# Shaping a minibinder for a cystatin domain-containing protein

Our target was a cystatin domain-containing protein from Percomorphaceae, or possibly one domain of it.

Target sequence: MMGLKTLLLVSLLAVLSDRSVAGSHRGGRLMPGAPFNISRNDRGLQQVVLTTTYSFNNQSNDAFLFRPSAIRRAQRQIVKGIRYIVDLEISRTVCRKRDHDNILSKCDFQPEGRLHQTFQCHFEVWLIPWQQETKILVFLCGP

Starting minibinder: ELELTLSQAKALVAWVARFGTKPEKKQAARAVKRAYKRAKSDKEYRKALEKLLAKLGFSPFSDID

Predicted structure:
């Protein structure tokens, strides 16, 4: 819901479409489609999940890095750009946040015990290919 | 409901061609083909739309289901 209101910036792009109106034709119209369920192994999804995980770790005060442990649901929508809607679990790893030589994908998860922690996260991300931008519209995590 | 410039449409189609699933490619191709039908006698615009269809794996003569 709130992510679609961020698309009000899209109305300003109509001013930039003057080249497409030559000969009295407007540029092509793309109707928002229904979201599609996508594979958790989808390459585009994996890149977006890493971006949101990096954002989580950058804001975290934890001593250890977190990384994705499960993607529970993933949807993608072709709108004015590409919108992802993802439910994922992120779990604490053994890699310390202060260690600058970490490769996150190689960080093992904490074993069962006091240091084991998993967060349930929901995020929505908007990719804008013609601006090479990625915007996090929604990012909510809880235990 | 959303309007795209041709350059925005090119960038979006390039993304869909590279990363999109078959249903997403078909969805994009239907939108491009609708624009192609509306373009009528604008030769330059029709050529650009044919290229976008080709990137998605379609021709202007193919049916898209």

Every structure and binding change here was predicted by computer, and none was measured in a laboratory.

## The binder's strand and neighbouring helices

We began with A28L, and under this swap interaction with the target was predicted to be strongly disfavoured. The binder's A28, in helix 2, had no steady target contact, and with leucine there the complex had no reliable placement. Perhaps the larger side chain did not fit this arrangement, but the contacts gave no explanation.

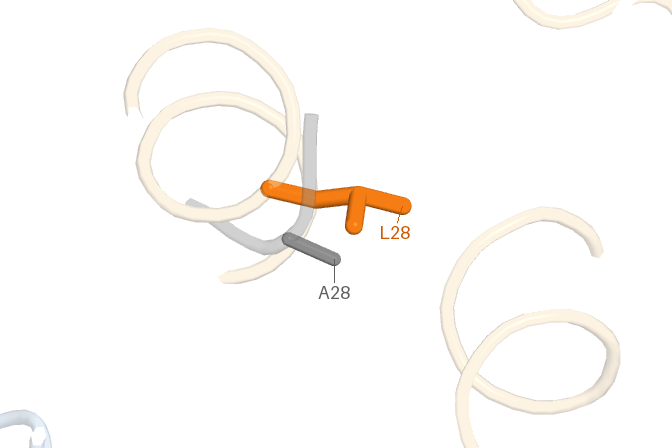
A28L overlaid on the earlier pose, with the old side chain gray and the new one orange; target residues, blue in these close-ups, are too distant to appear here. The close-ups each come from a single predicted structure, whose polar contacts are dashed; the text goes by what most predictions agree on, which may be fewer bonds.

Next came L4A: think of it as a large downgrade to predicted binding. In the binder's strand, L4 had made a backbone hydrogen bond with target G28 while its side chain rested against L30 and K80. Alanine can make the same backbone bond, so the uncertain docking probably reflected lost hydrophobic packing.

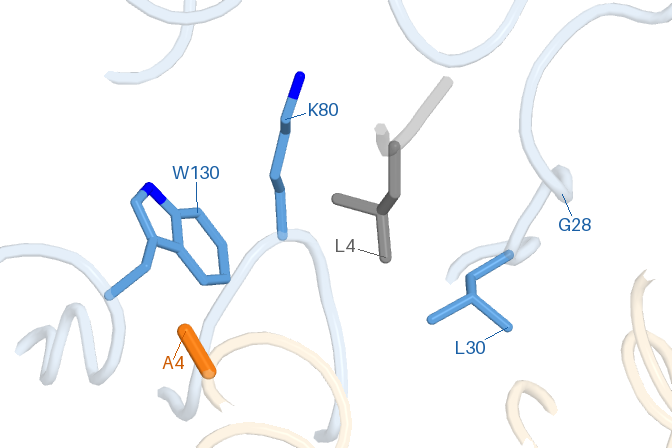
L4A overlaid on the earlier pose, with target G28, L30, K80 and W130.

The effect of E3Q+R18E on computed binding was positive, and this candidate became the incumbent. In the strand, E3 had formed salt bridges with target R26 and R29; Q3 instead made a backbone-mediated hydrogen bond to K80. In helix 1, R18 had lacked a steady partner, whereas E18 formed a salt bridge and a backbone-mediated hydrogen bond with target R43.

An acid suits a neighbouring arginine, but the swaps came together, so neither could take the credit. Notice also that the binder shifted on the target, and its L12 lost contact with target L30.

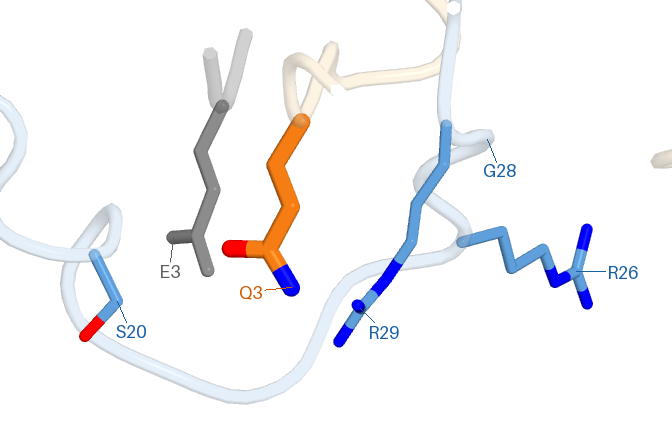
E3Q, with target S20, R26, G28 and R29.

## The helix faces near I82, W130 and L30

Our next candidate, L12Y, looked far less potent at binding than the incumbent in the model. L12, in helix 1, had nestled against target I78, G81 and I82, a largely nonpolar patch well suited to leucine. Tyrosine left the docking unresolved, plausibly because its ring and hydroxyl were too bulky or polar for that space.

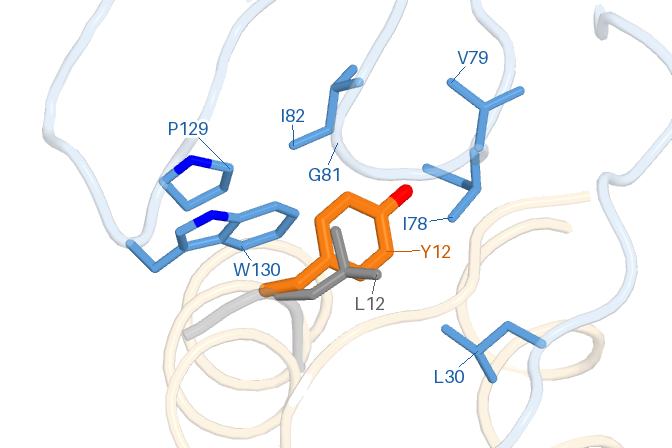
L12Y overlaid on the earlier pose, with target residues including I78, G81 and I82.

Under Q8F+E18K, the predicted interaction was heavily disfavoured. Both positions lay in helix 1, where Q8 had leaned on target W130 and E18 had paired with R43. Lysine would put a positive charge near that arginine, and phenylalanine might have crowded the tryptophan. With no dependable model of the complex, we could not divide the blame.

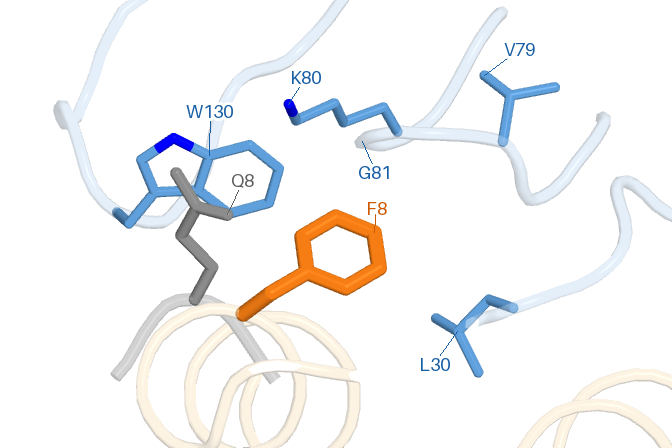
Q8F overlaid on the earlier pose, with target residues including K80 and W130.

Think of the following swap, V32H, as a severe downgrade to modelled binding. V32, in helix 2, had only grazed target L30, yet histidine left the binder without a convincing position. So faint a contact hardly explained that; the polar ring may have disturbed the binder's own packing.

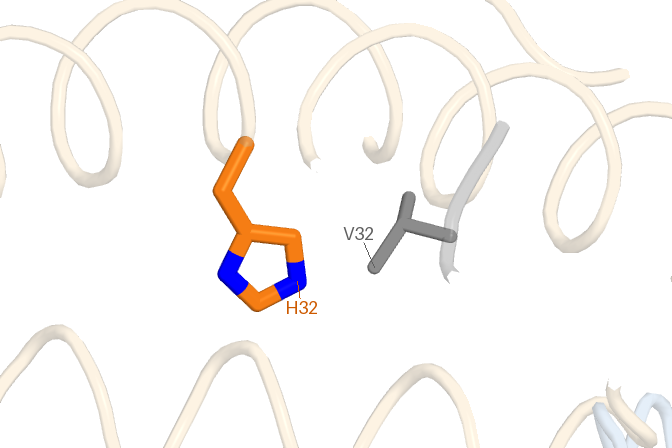
V32H overlaid on the earlier pose, with no target residue near enough to draw.

The predicted effect of A35I was roughly neutral, so the incumbent stayed. Further along helix 2, A35 had just brushed target G28. Isoleucine settled against it, and the binder's L2 gained packing on target L30. There was evidently room for a larger side chain, but extra contact did not guarantee a better candidate.

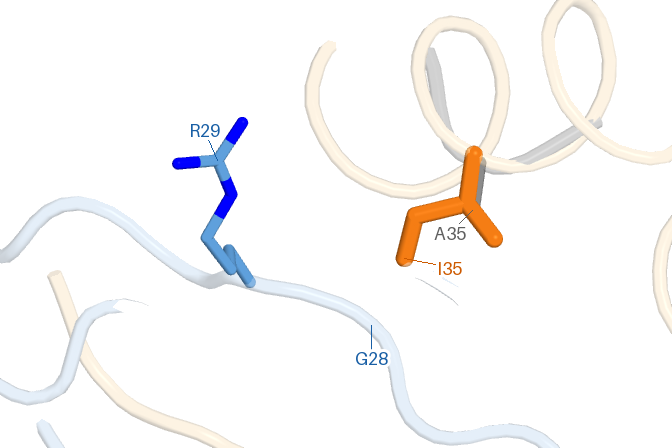
A35I, with the old binder overlaid on the new pose, beside target G28 and R29.

Q8L left the binder much less potent than the incumbent, according to the prediction. The glutamine had lain against target W130, and you might expect leucine to suit a tryptophan, yet no trustworthy binding arrangement emerged. This time position 8 changed alone, suggesting that glutamine's shape or polar tip mattered more than added hydrophobicity.

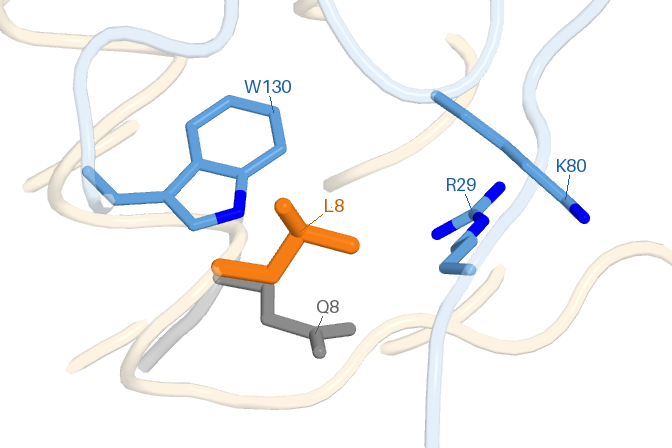
Q8L, with target R29, K80 and W130.

Under E1V+W15L, interaction was computed to be sharply disfavoured. E1, at the binder's tip, had touched target R29, while W15 in helix 1 had spread across R76, I82 and L127. Valine removed a negative charge near an arginine, and leucine offered much less surface than tryptophan. Either change could have left the docking as uncertain as it was.

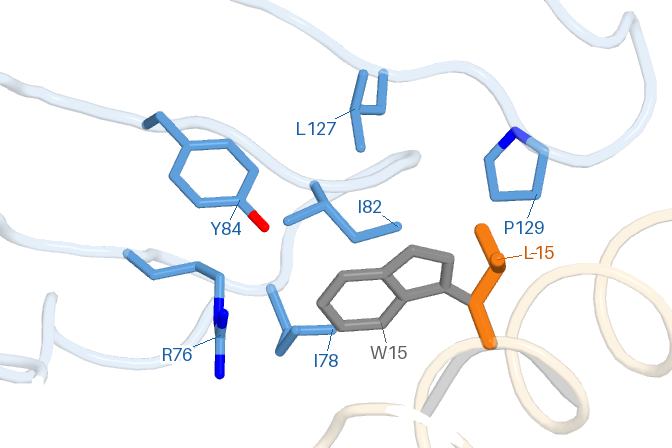
W15L overlaid on the earlier pose, with target residues including R76, I82 and L127.

Then came A31G, best thought of as a major downgrade to expected binding. A31, in helix 2, had pressed its methyl group against target L30. Glycine removes that group and tends to loosen helices, and either effect might explain why the model could no longer place the binder with confidence.

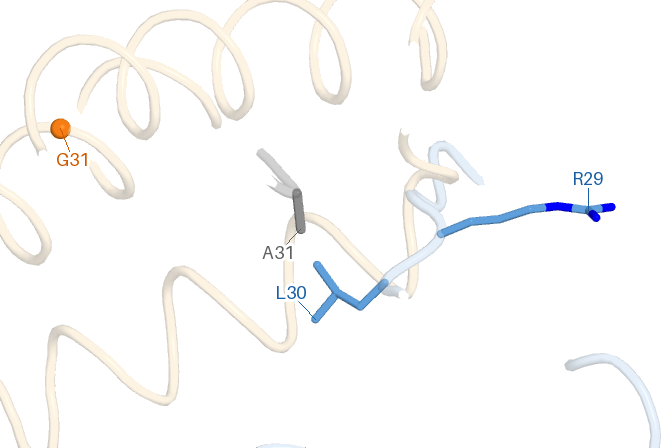
A31G overlaid on the earlier pose, with target R29 and L30.

## Contacts near R76, K80 and R26

The effect of L4N+E24R on predicted binding was strongly negative. In the incumbent, L4 packed against target K80 and W130, while E24 in helix 2 touched F36 and formed a salt bridge with R76. Asparagine made a nonpolar contact polar, and arginine would face a like charge. The poorly defined complex echoed L4A, although this pair isolated neither swap.

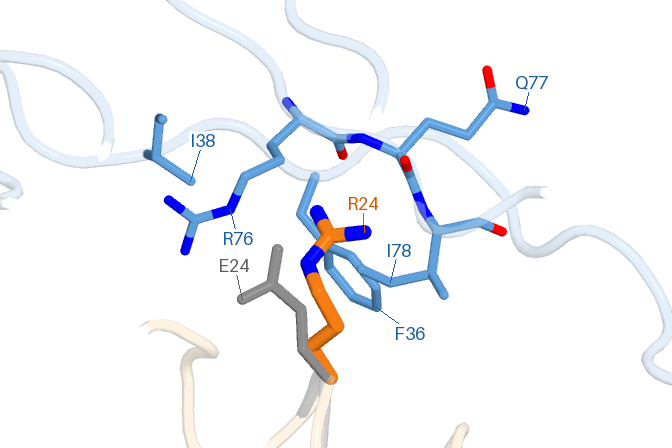
E24R overlaid on the earlier pose, with target residues including F36, I78 and R76.

With L6K+Q8R, the modelled binder became far less potent than the incumbent. L6, in helix 1, had no consistent target partner, and Q8 had its contact with W130. No credible docking remained. Two new positive charges may have been unwelcome near target R26 and K80, though simply losing the glutamine, as in Q8L, might have been enough.

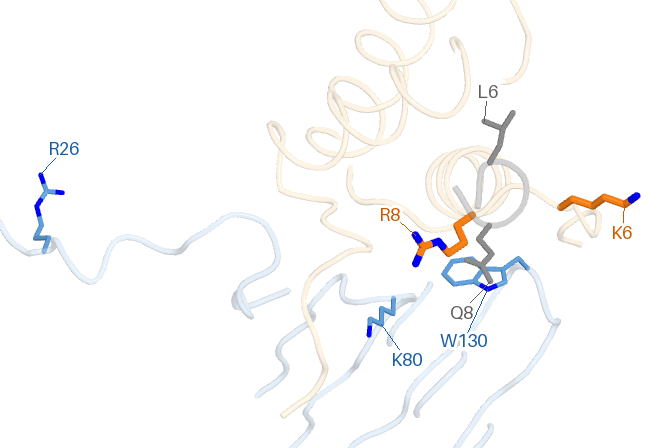
Q8R and L6K, with target R26, K80 and W130.

Under Q3Y+D42W, the computed interaction was greatly disfavoured. Q3 had supplied the strand's hydrogen bond to target K80, while D42, in a binder loop, had no stable contact in this incumbent. Two large aromatic groups may have been hard to accommodate, but the model gave no firm geometry from which to tell.

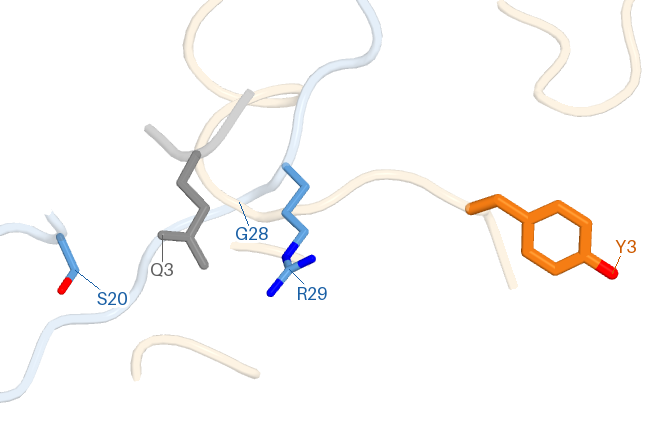
Q3Y overlaid on the earlier pose, with target S20, G28 and R29.

## Packing around L30, G28 and F36

We then met A28L again, now on top of E3Q+R18E. Think of it here as an upgrade to predicted binding, which made it the incumbent. A28 had still lacked a steady contact, but L28 reached target L30, one nonpolar side chain against another.

Remember that this very swap fared far worse on the starting design. Since then the binder had shifted and its L12 had let go of L30, which may have opened room for the new leucine. A swap's outcome depended on the design that received it.

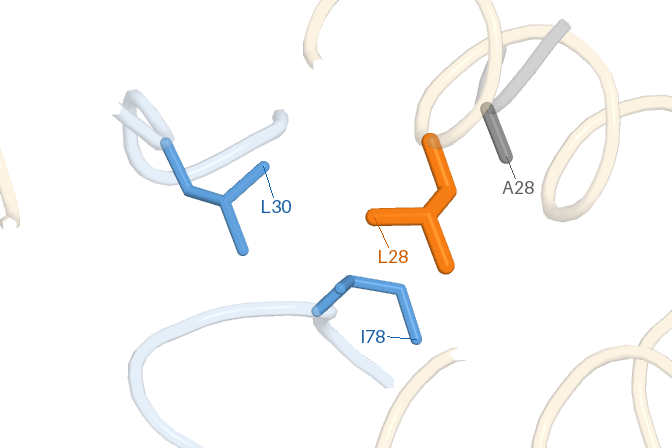
A28L, with target L30 and I78.

The effect of A9L on modelled binding was positive, and it too was carried forward. A9, in helix 1, had made no lasting target contact, and L9 only skimmed target G28. Elsewhere, the binder's D42 gained a salt bridge with target R26, while its Q27 lost packing on F36. The benefit may therefore have been indirect, with leucine adjusting how the binder sat.

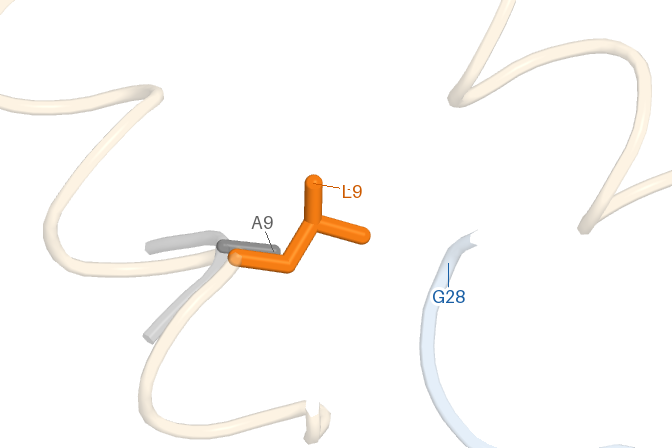
A9L, with target G28.

P23Y left the binder about as potent as the incumbent in the prediction, and it was not kept. At the start of helix 2, proline and tyrosine both packed against target F36. Meanwhile, the binder's D42 lost its hydrogen bond to target H25, and its Y45 lost packing on that same histidine. Any benefit from pairing aromatic rings may have been offset there.

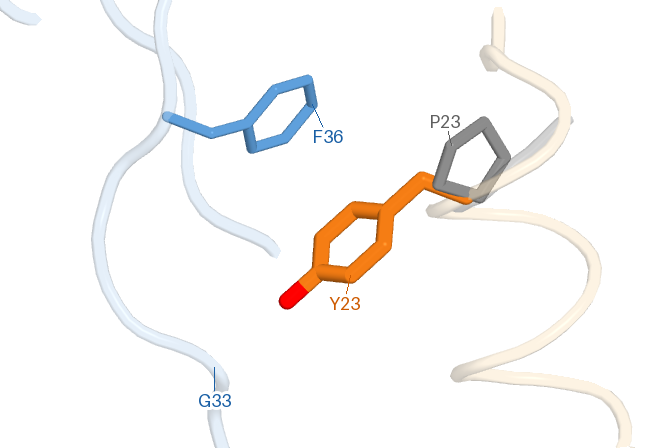
P23Y, with target G33 and F36.

## What this target wants

The best design carried E3Q+R18E+A28L+A9L. Its predicted binding was far better than that of the start, and its interface was modelled with confidence.

Final minibinder: ELQLTLSQLKALVAWVAEFGTKPEKKQLARAVKRAYKRAKSDKEYRKALEKLLAKLGFSPFSDID

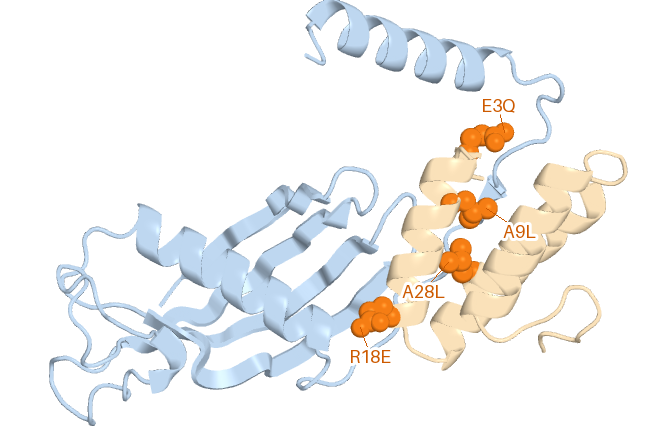
The final complex, with the target pale blue, the binder pale orange and side chains that differ from the start shown as orange spheres.

So what did the predictions favour? They favoured a short binder strand whose L2 and L4 made backbone hydrogen bonds with target L30 and G28, with a substantial nonpolar side chain at position 4 against K80 and W130. In helix 1, they favoured glutamine at 8 beside W130 and leucine at 12 against I78, G81 and I82. The broad ring of W15 covered R76, I82, L127 and P129, though it was never changed alone.

In helix 2, alanine at 31 and valine at 32 were preferred to the alternatives tried, while 23 and 35 tolerated larger residues. Leucine helped at 9, and at 28 only after E3Q+R18E. Neither leucine was a prominent target contact in the final model, so part of their value may have lain in shaping the binder.

Around this packing, acids on the binder met arginines on the target: E1 with R29, E18 with R43, E24 with R76 and D42 with R26. These pairs were not tested singly, and the salt bridges of E3 were given up in a candidate that improved. The binder's Y45 added packing against target H25, R26 and G27.

The predictions argued against shrinking L4, replacing Q8 with leucine, putting tyrosine at 12, or introducing glycine at 31 or histidine at 32. Candidates that added positive charge also fared badly, although each carried another swap. What they favoured overall was a paired strand, closely fitted nonpolar side chains, and acidic partners for the target's arginines.